# Designing a minibinder against a rice Bet v I/major latex protein

A phenylalanine on one of the target's helices was the landmark of this site, with a tyrosine beside it, loops nearby and charged residues toward the edges. The target was a Bet v I/Major latex protein domain-containing protein from Oryza, and the binder was a helical miniprotein of 63 residues. All structures and outcomes described here were computed, and none was measured in the laboratory.

Target sequence: MEYMRRFHRHEIGSNQCNSFIAKHVRAPLQNVWSLVRRFDQPQIYKPFVRKCVMRGNVETGSVREIIVQSGLPATRSIERLEFLDDNEYILRGKFIGGDHMLKVIDGQPGTVVIESFVVDIPEENTKEDICYFVENLLRCNLRTLADVSEESLASPC

Starting binder: MTLIELLDEMLREAKTHEERARVLRTGKKFIFKNSKSKEERDAAMAELMDVFAEVPPLPSEKQ

That phenylalanine was the target's F133, and the binder's L3, L6, M10, T26 and F30 gathered around it. Each trial made one or more replacements in the binder and was compared with the parent, meaning the best design up to that point.

## Trial 1: F30H

F30H made the design far less likely to bind, by the model. In the parent, F30 on the binder's second helix lay against the target's P73 and F133. With histidine there, no reliable arrangement of the two chains emerged. A polar ring was probably a poor partner for those nonpolar side chains.

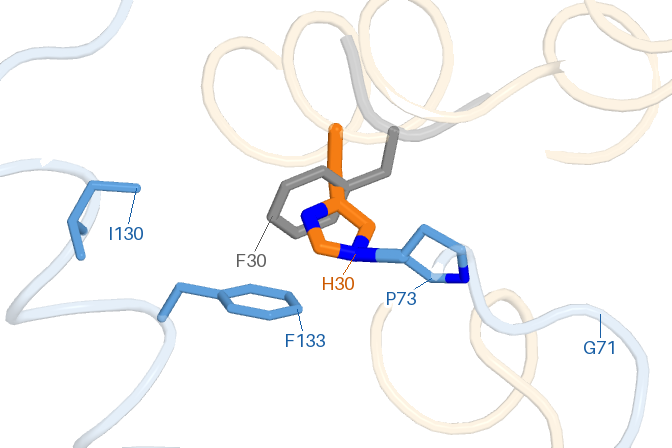
F30H near the target's G71, P73, I130 and F133, with the old side chain in gray, the new one in orange and target residues in blue. These views use one predicted model apiece and draw its polar contacts as dashes; the text counts only contacts that most of the models share.

## Trial 2: L7Y, E19D and K29E

With L7Y, E19D and K29E together, the model judged binding far less likely. The binder's L7 had grazed target F133, E19 had rested on target Y132, and K29 had hydrogen-bonded to the backbone of target E124. The variant could not be placed with confidence. Glutamate cannot donate that bond and might be repelled by E124, but the other replacements could also have contributed.

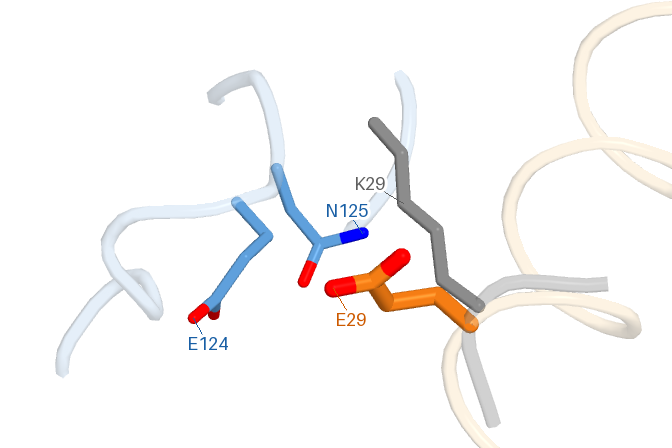
K29E beside the target's E124 and N125.

## Trial 3: L7V

L7V lowered the modelled likelihood of binding. The leucine, on the first helix, only brushed target F133, and valine made no consistent contact. So small a loss explained little, although valine's weaker preference for helices may have mattered.

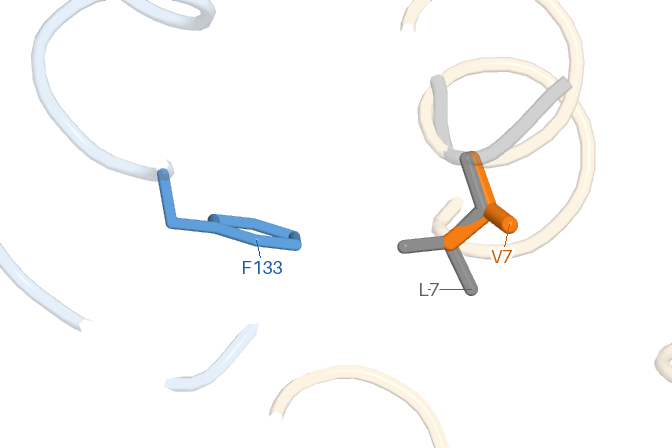
L7V and the target's F133.

## Trial 4: R25E

R25E left the binder much less likely to bind in the model. R25, on the second helix, had formed a salt bridge with target D129, and the variant had no dependable pose. The likely cause was that an attractive pair had become two negative charges facing each other.

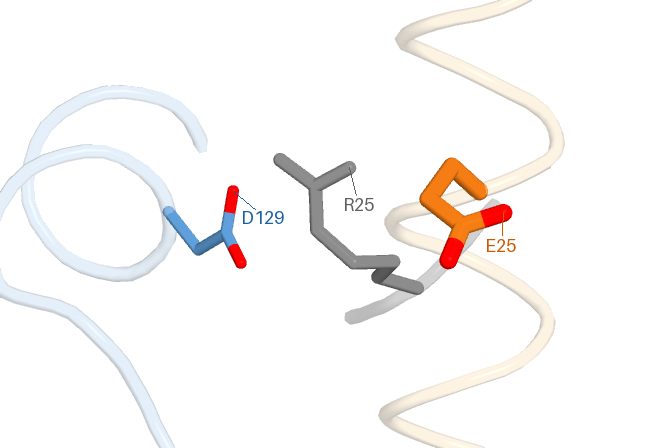
R25E opposite the target's D129.

## Trial 5: F30Y

The predicted chance of binding fell steeply with F30Y. The parent's packing against target P73 and F133 gave way to an uncertain placement. Tyrosine differs from phenylalanine by just a hydroxyl, so, taken with histidine, the result suggested that this spot disfavored polar groups.

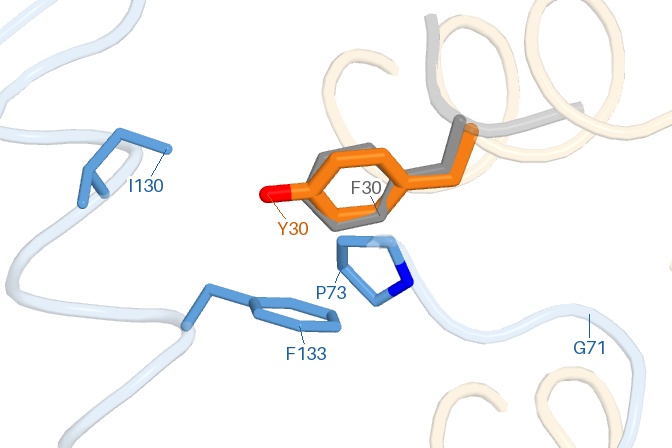
F30Y among the target's G71, P73, I130 and F133.

## Trial 6: E19A and F30L

Pairing E19A with F30L made binding far less likely, according to the model. Both replacements trimmed side chains that touched the target, E19 at Y132 and F30 at P73 and F133, and no trustworthy complex was predicted. Leucine kept position 30 nonpolar, and its effect could not be separated from the alanine's.

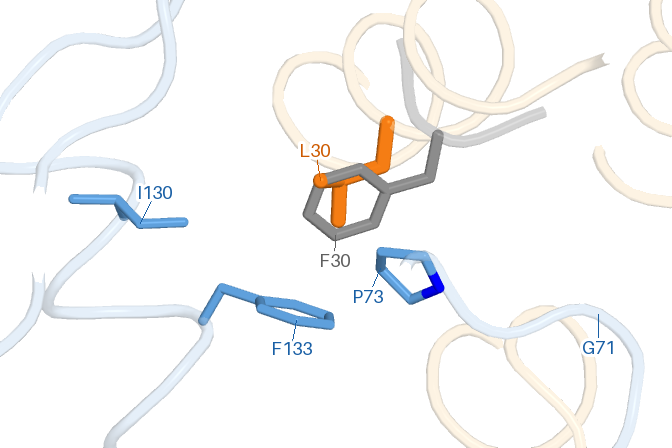
F30L with the target's G71, P73, I130 and F133.

## Trial 7: M1F

M1F was less likely to bind than the parent, by the model. At the binder's N-terminus, methionine lay against target P47, F48 and C140 and shared a backbone hydrogen bond with P47. Phenylalanine still touched P47 and F48 but lost both C140 and the hydrogen bond. The rigid ring may have shifted the backbone where a flexible side chain had fitted.

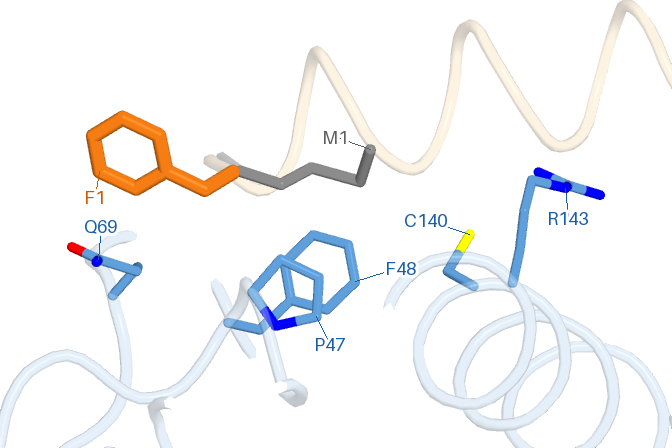
M1F near the target's P47, F48, Q69, C140 and R143.

## Trial 8: R25P and F30T

The model rated R25P with F30T far less likely to bind. R25 had paired with target D129 and F30 had covered target P73 and F133, whereas the variant found no convincing pose. Proline removes the charge and tends to break a helix, while threonine is small and polar, so either could have been responsible.

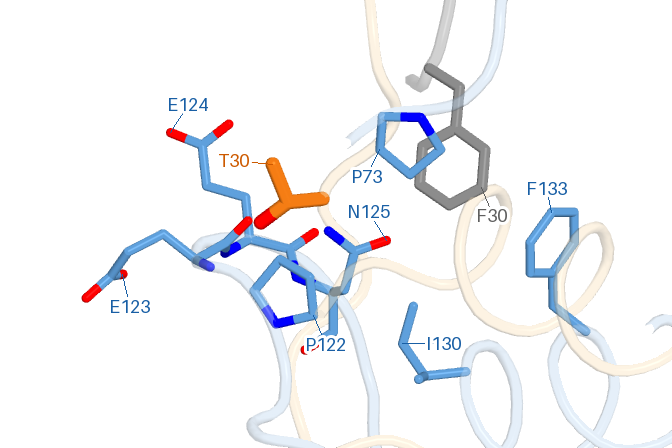
F30T, with the variant laid onto the parent's pose, near the target's P73, E124, N125, I130 and F133.

## Trial 9: L6Q

L6Q left the predicted likelihood of binding about the same. Leucine on the first helix had nestled against target F48, F133 and L137. Glutamine made no lasting contact, and the binder adopted a different pose, so the tie was no evidence that the original patch accepted a polar residue. The parent was kept.

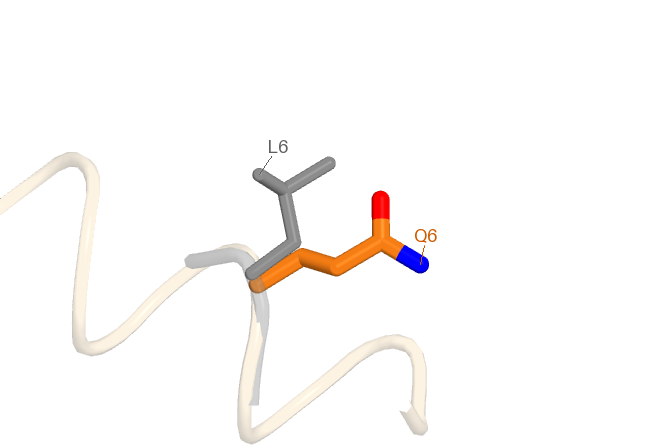
L6Q, with the old binder laid onto the new pose and no target residue close enough to be drawn.

## Trial 10: E18Y

With E18Y, the design became less likely to bind in the model. E18, on the second helix, had no regular partner on the target, yet the tyrosine variant could not be positioned reliably. The contacts offered no explanation.

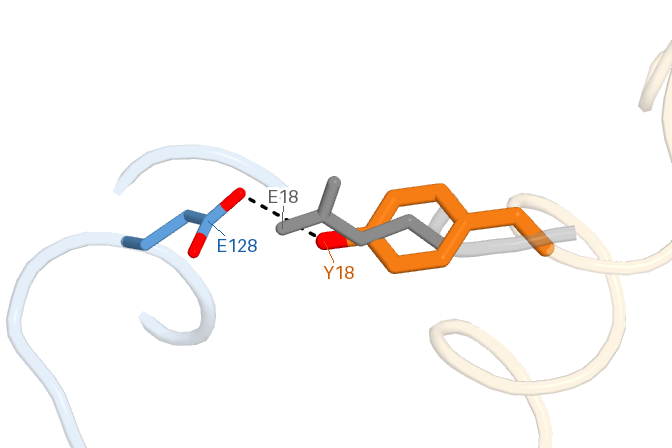
E18Y and the target's E128.

## Trial 11: E18W and E19K

E18W and E19K together reduced the computed chance of binding. Tryptophan, like the glutamate before it, held no steady contact, and lysine only skimmed target Y132, against which E19 had packed. That looser contact may have contributed, as may the large ring at position 18.

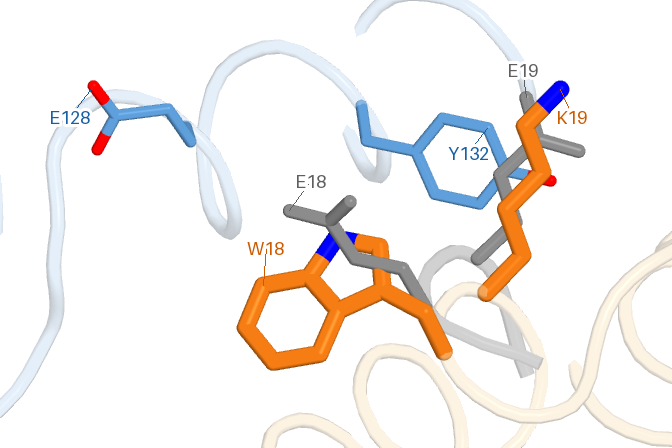
E19K and E18W near the target's E128 and Y132.

## Trial 12: E9D and V23T

E9D with V23T made the design more likely to bind, by the model. The shorter acid on the first helix kept the salt bridge to target R143. Threonine on the second helix touched target Y132 more lightly than valine had, and the binder's L6 lost contact with target L137. These changes did not account for the gain, and neither replacement could be credited alone. Both were carried forward in the new parent.

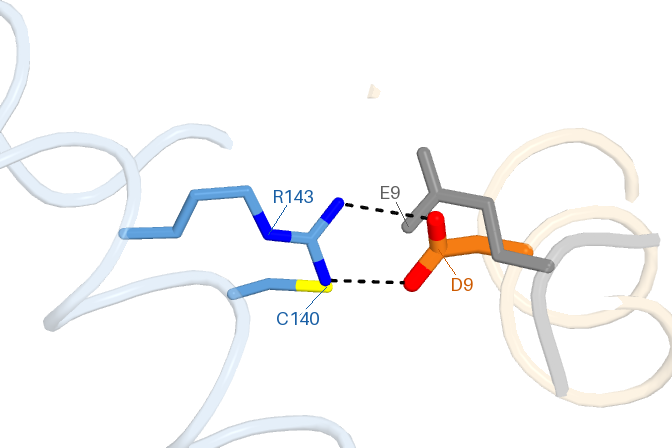
E9D beside the target's C140 and R143.

## Trial 13: L3M, A14R and F30L

Binding became far less likely in the model with L3M, A14R and F30L. In the parent, L3 lay on target G71 and F133 and made a backbone hydrogen bond to target S70. The binder's loop residue A14 grazed target Y132, and F30 met target P73, I130 and F133. The variant lacked a reliable pose, and the cause could not be assigned to one replacement.

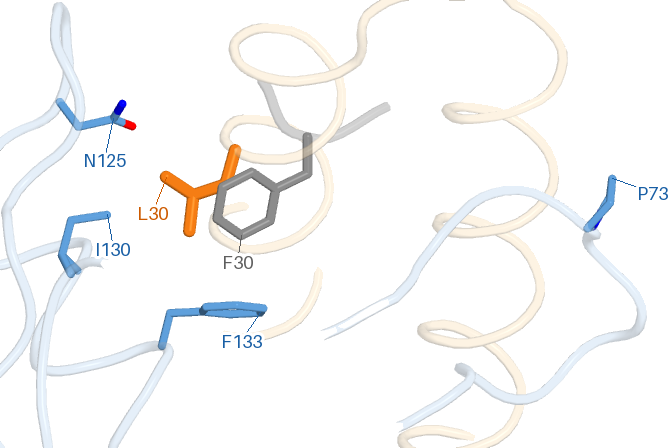
F30L near the target's P73, N125, I130 and F133.

## Trial 14: R25E

R25E, made in the current parent, again sharply lowered the predicted likelihood of binding. The arginine had still been paired with target D129, and glutamate again left the placement uncertain. The same result in two backgrounds strengthened the inference that D129 favored a positive partner here.

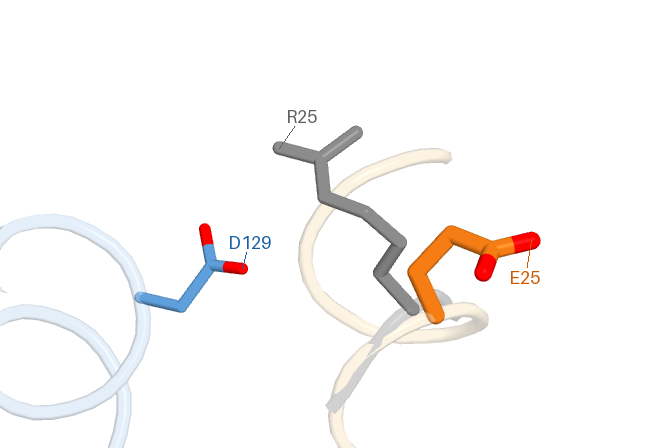
R25E facing the target's D129.

## Trial 15: L3I, D9E and R22N

The combination of L3I, D9E and R22N was far less likely to bind, by the model. L3 had contacted target S70, G71 and F133, D9 had paired with target R143, and R22 had bridged to target D129 while lying against Y132. No confident complex remained. D9E merely restored the starting residue, and both isoleucine's branching and asparagine's poor helix preference were possible causes.

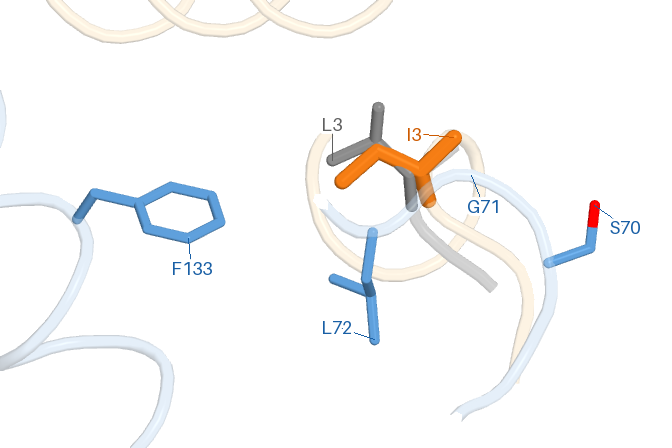
L3I, with the variant laid onto the parent's pose, near the target's S70, G71, L72 and F133.

## Trial 16: R22S

R22S raised the modelled likelihood of binding. On the second helix, arginine's salt bridge to target D129 and its packing on D129 and Y132 were exchanged for a hydrogen bond from serine to D129. With the binder's R25 also serving that aspartate, a compact hydroxyl may have fitted better than another long, charged side chain. This variant became the parent.

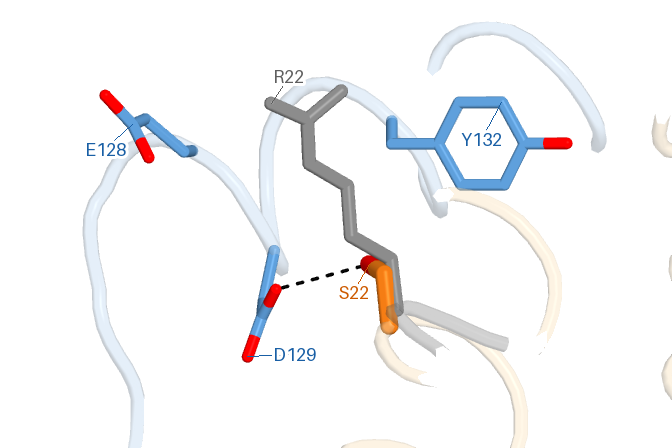
R22S near the target's E128, D129 and Y132.

## Trial 17: M1Q, L3F and L6F

M1Q, L3F and L6F together were about as likely to bind as the parent, in the model's view. F6 kept leucine's contacts with target F48, F133 and L137 and added N136 and C140. However, Q1 retained only target F48, and F3 only target F133. The binder's E13 took over from D9 in pairing with target R143, and the binder's N34 lost its hydrogen bonds to target G71 and L72. Gains and losses may have cancelled, and the parent stayed.

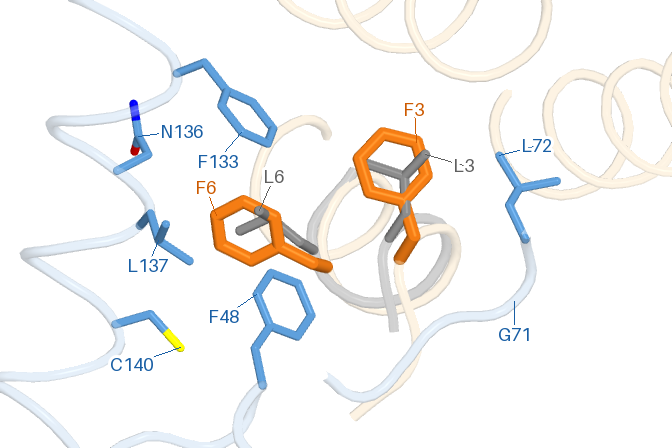
L6F and L3F among the target's F48, G71, L72, F133, N136, L137 and C140.

## Trial 18: E19Q, T26M and F30L

The model found binding more likely with E19Q, T26M and F30L, all on the second helix. Q19 still rested on target Y132, M26 on target F133, and L30 on target P73 and F133, though it no longer reached I130. The binder's K29 gained a hydrogen bond to target N125, while its L3 lost the bond to target S70 and the contact with F133.

F30L had appeared in two unfavorable combinations, so its neighbors evidently mattered. The longer methionine, one helical turn away, may have filled space left by the smaller leucine, but no variant tested that pairing alone. All three replacements passed into the new parent.

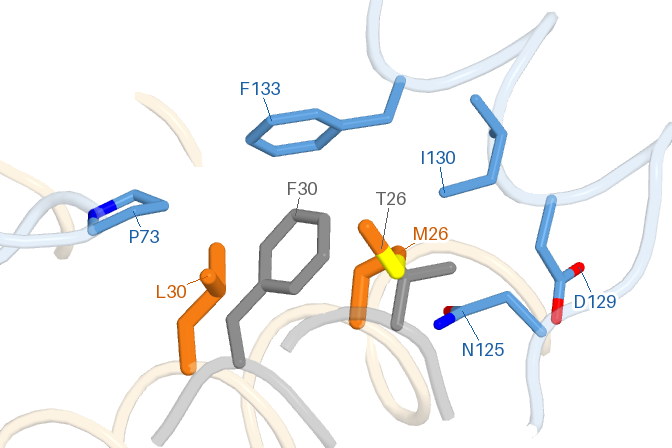
F30L and T26M near the target's P73, N125, D129, I130 and F133.

## Trial 19: K33A, N34G and R41A

K33A, N34G and R41A gave a design less likely to bind, by the model. Position 33 barely reached target P73 before or after, and position 41 on the third helix had no steady contact in either form. N34 had hydrogen-bonded to the backbone of target G71 and L72, whereas glycine only brushed L72 and P73. Losing those bonds was the most visible explanation, though N34G was not tested alone.

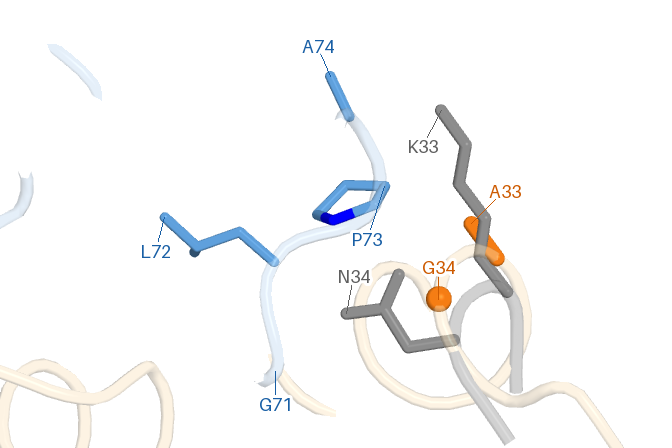
N34G and K33A beside the target's G71, L72, P73 and A74.

## The best design

The best design came from trial 18 and carried E9D, E19Q, R22S, V23T, T26M and F30L. By the model, it was far more likely to bind than the starting design, and its interface was predicted with confidence.

Final binder: MTLIELLDDMLREAKTHEQRASTLRMGKKLIFKNSKSKEERDAAMAELMDVFAEVPPLPSEKQ

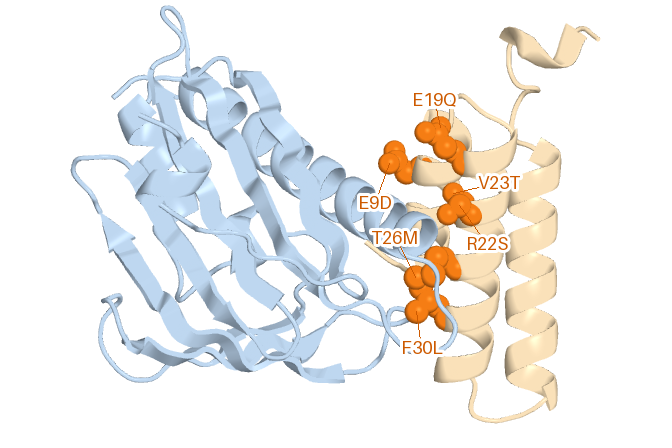
The whole final complex, with the target in pale blue, the binder in pale orange and side chains that differ from the start as orange spheres.

## What this target wants from a binder

The predictions favored nonpolar side chains around target F133, supplied by the binder's L6, M10, M26 and L30. They also favored a flexible methionine at binder position 1, against target P47, F48 and C140. The binder's L3 covered target G71 and L72, and its Q19 rested on target Y132.

Around this center, the favored design used well-matched polar partners. An acid at binder position 9 met target R143, while arginine at 25 and a small serine at 22 shared target D129. The binder's K29 donated hydrogen bonds to the target's E124 backbone and N125, and its N34 did the same for the backbone of target G71 and L72.

The predictions argued most strongly against an acid at binder position 25 and polar rings at 30. They also disfavored phenylalanine at 1, valine at 7 and tyrosine at 18. Leucine at 30 was favored only alongside M26 and Q19, so those three are best kept as a set.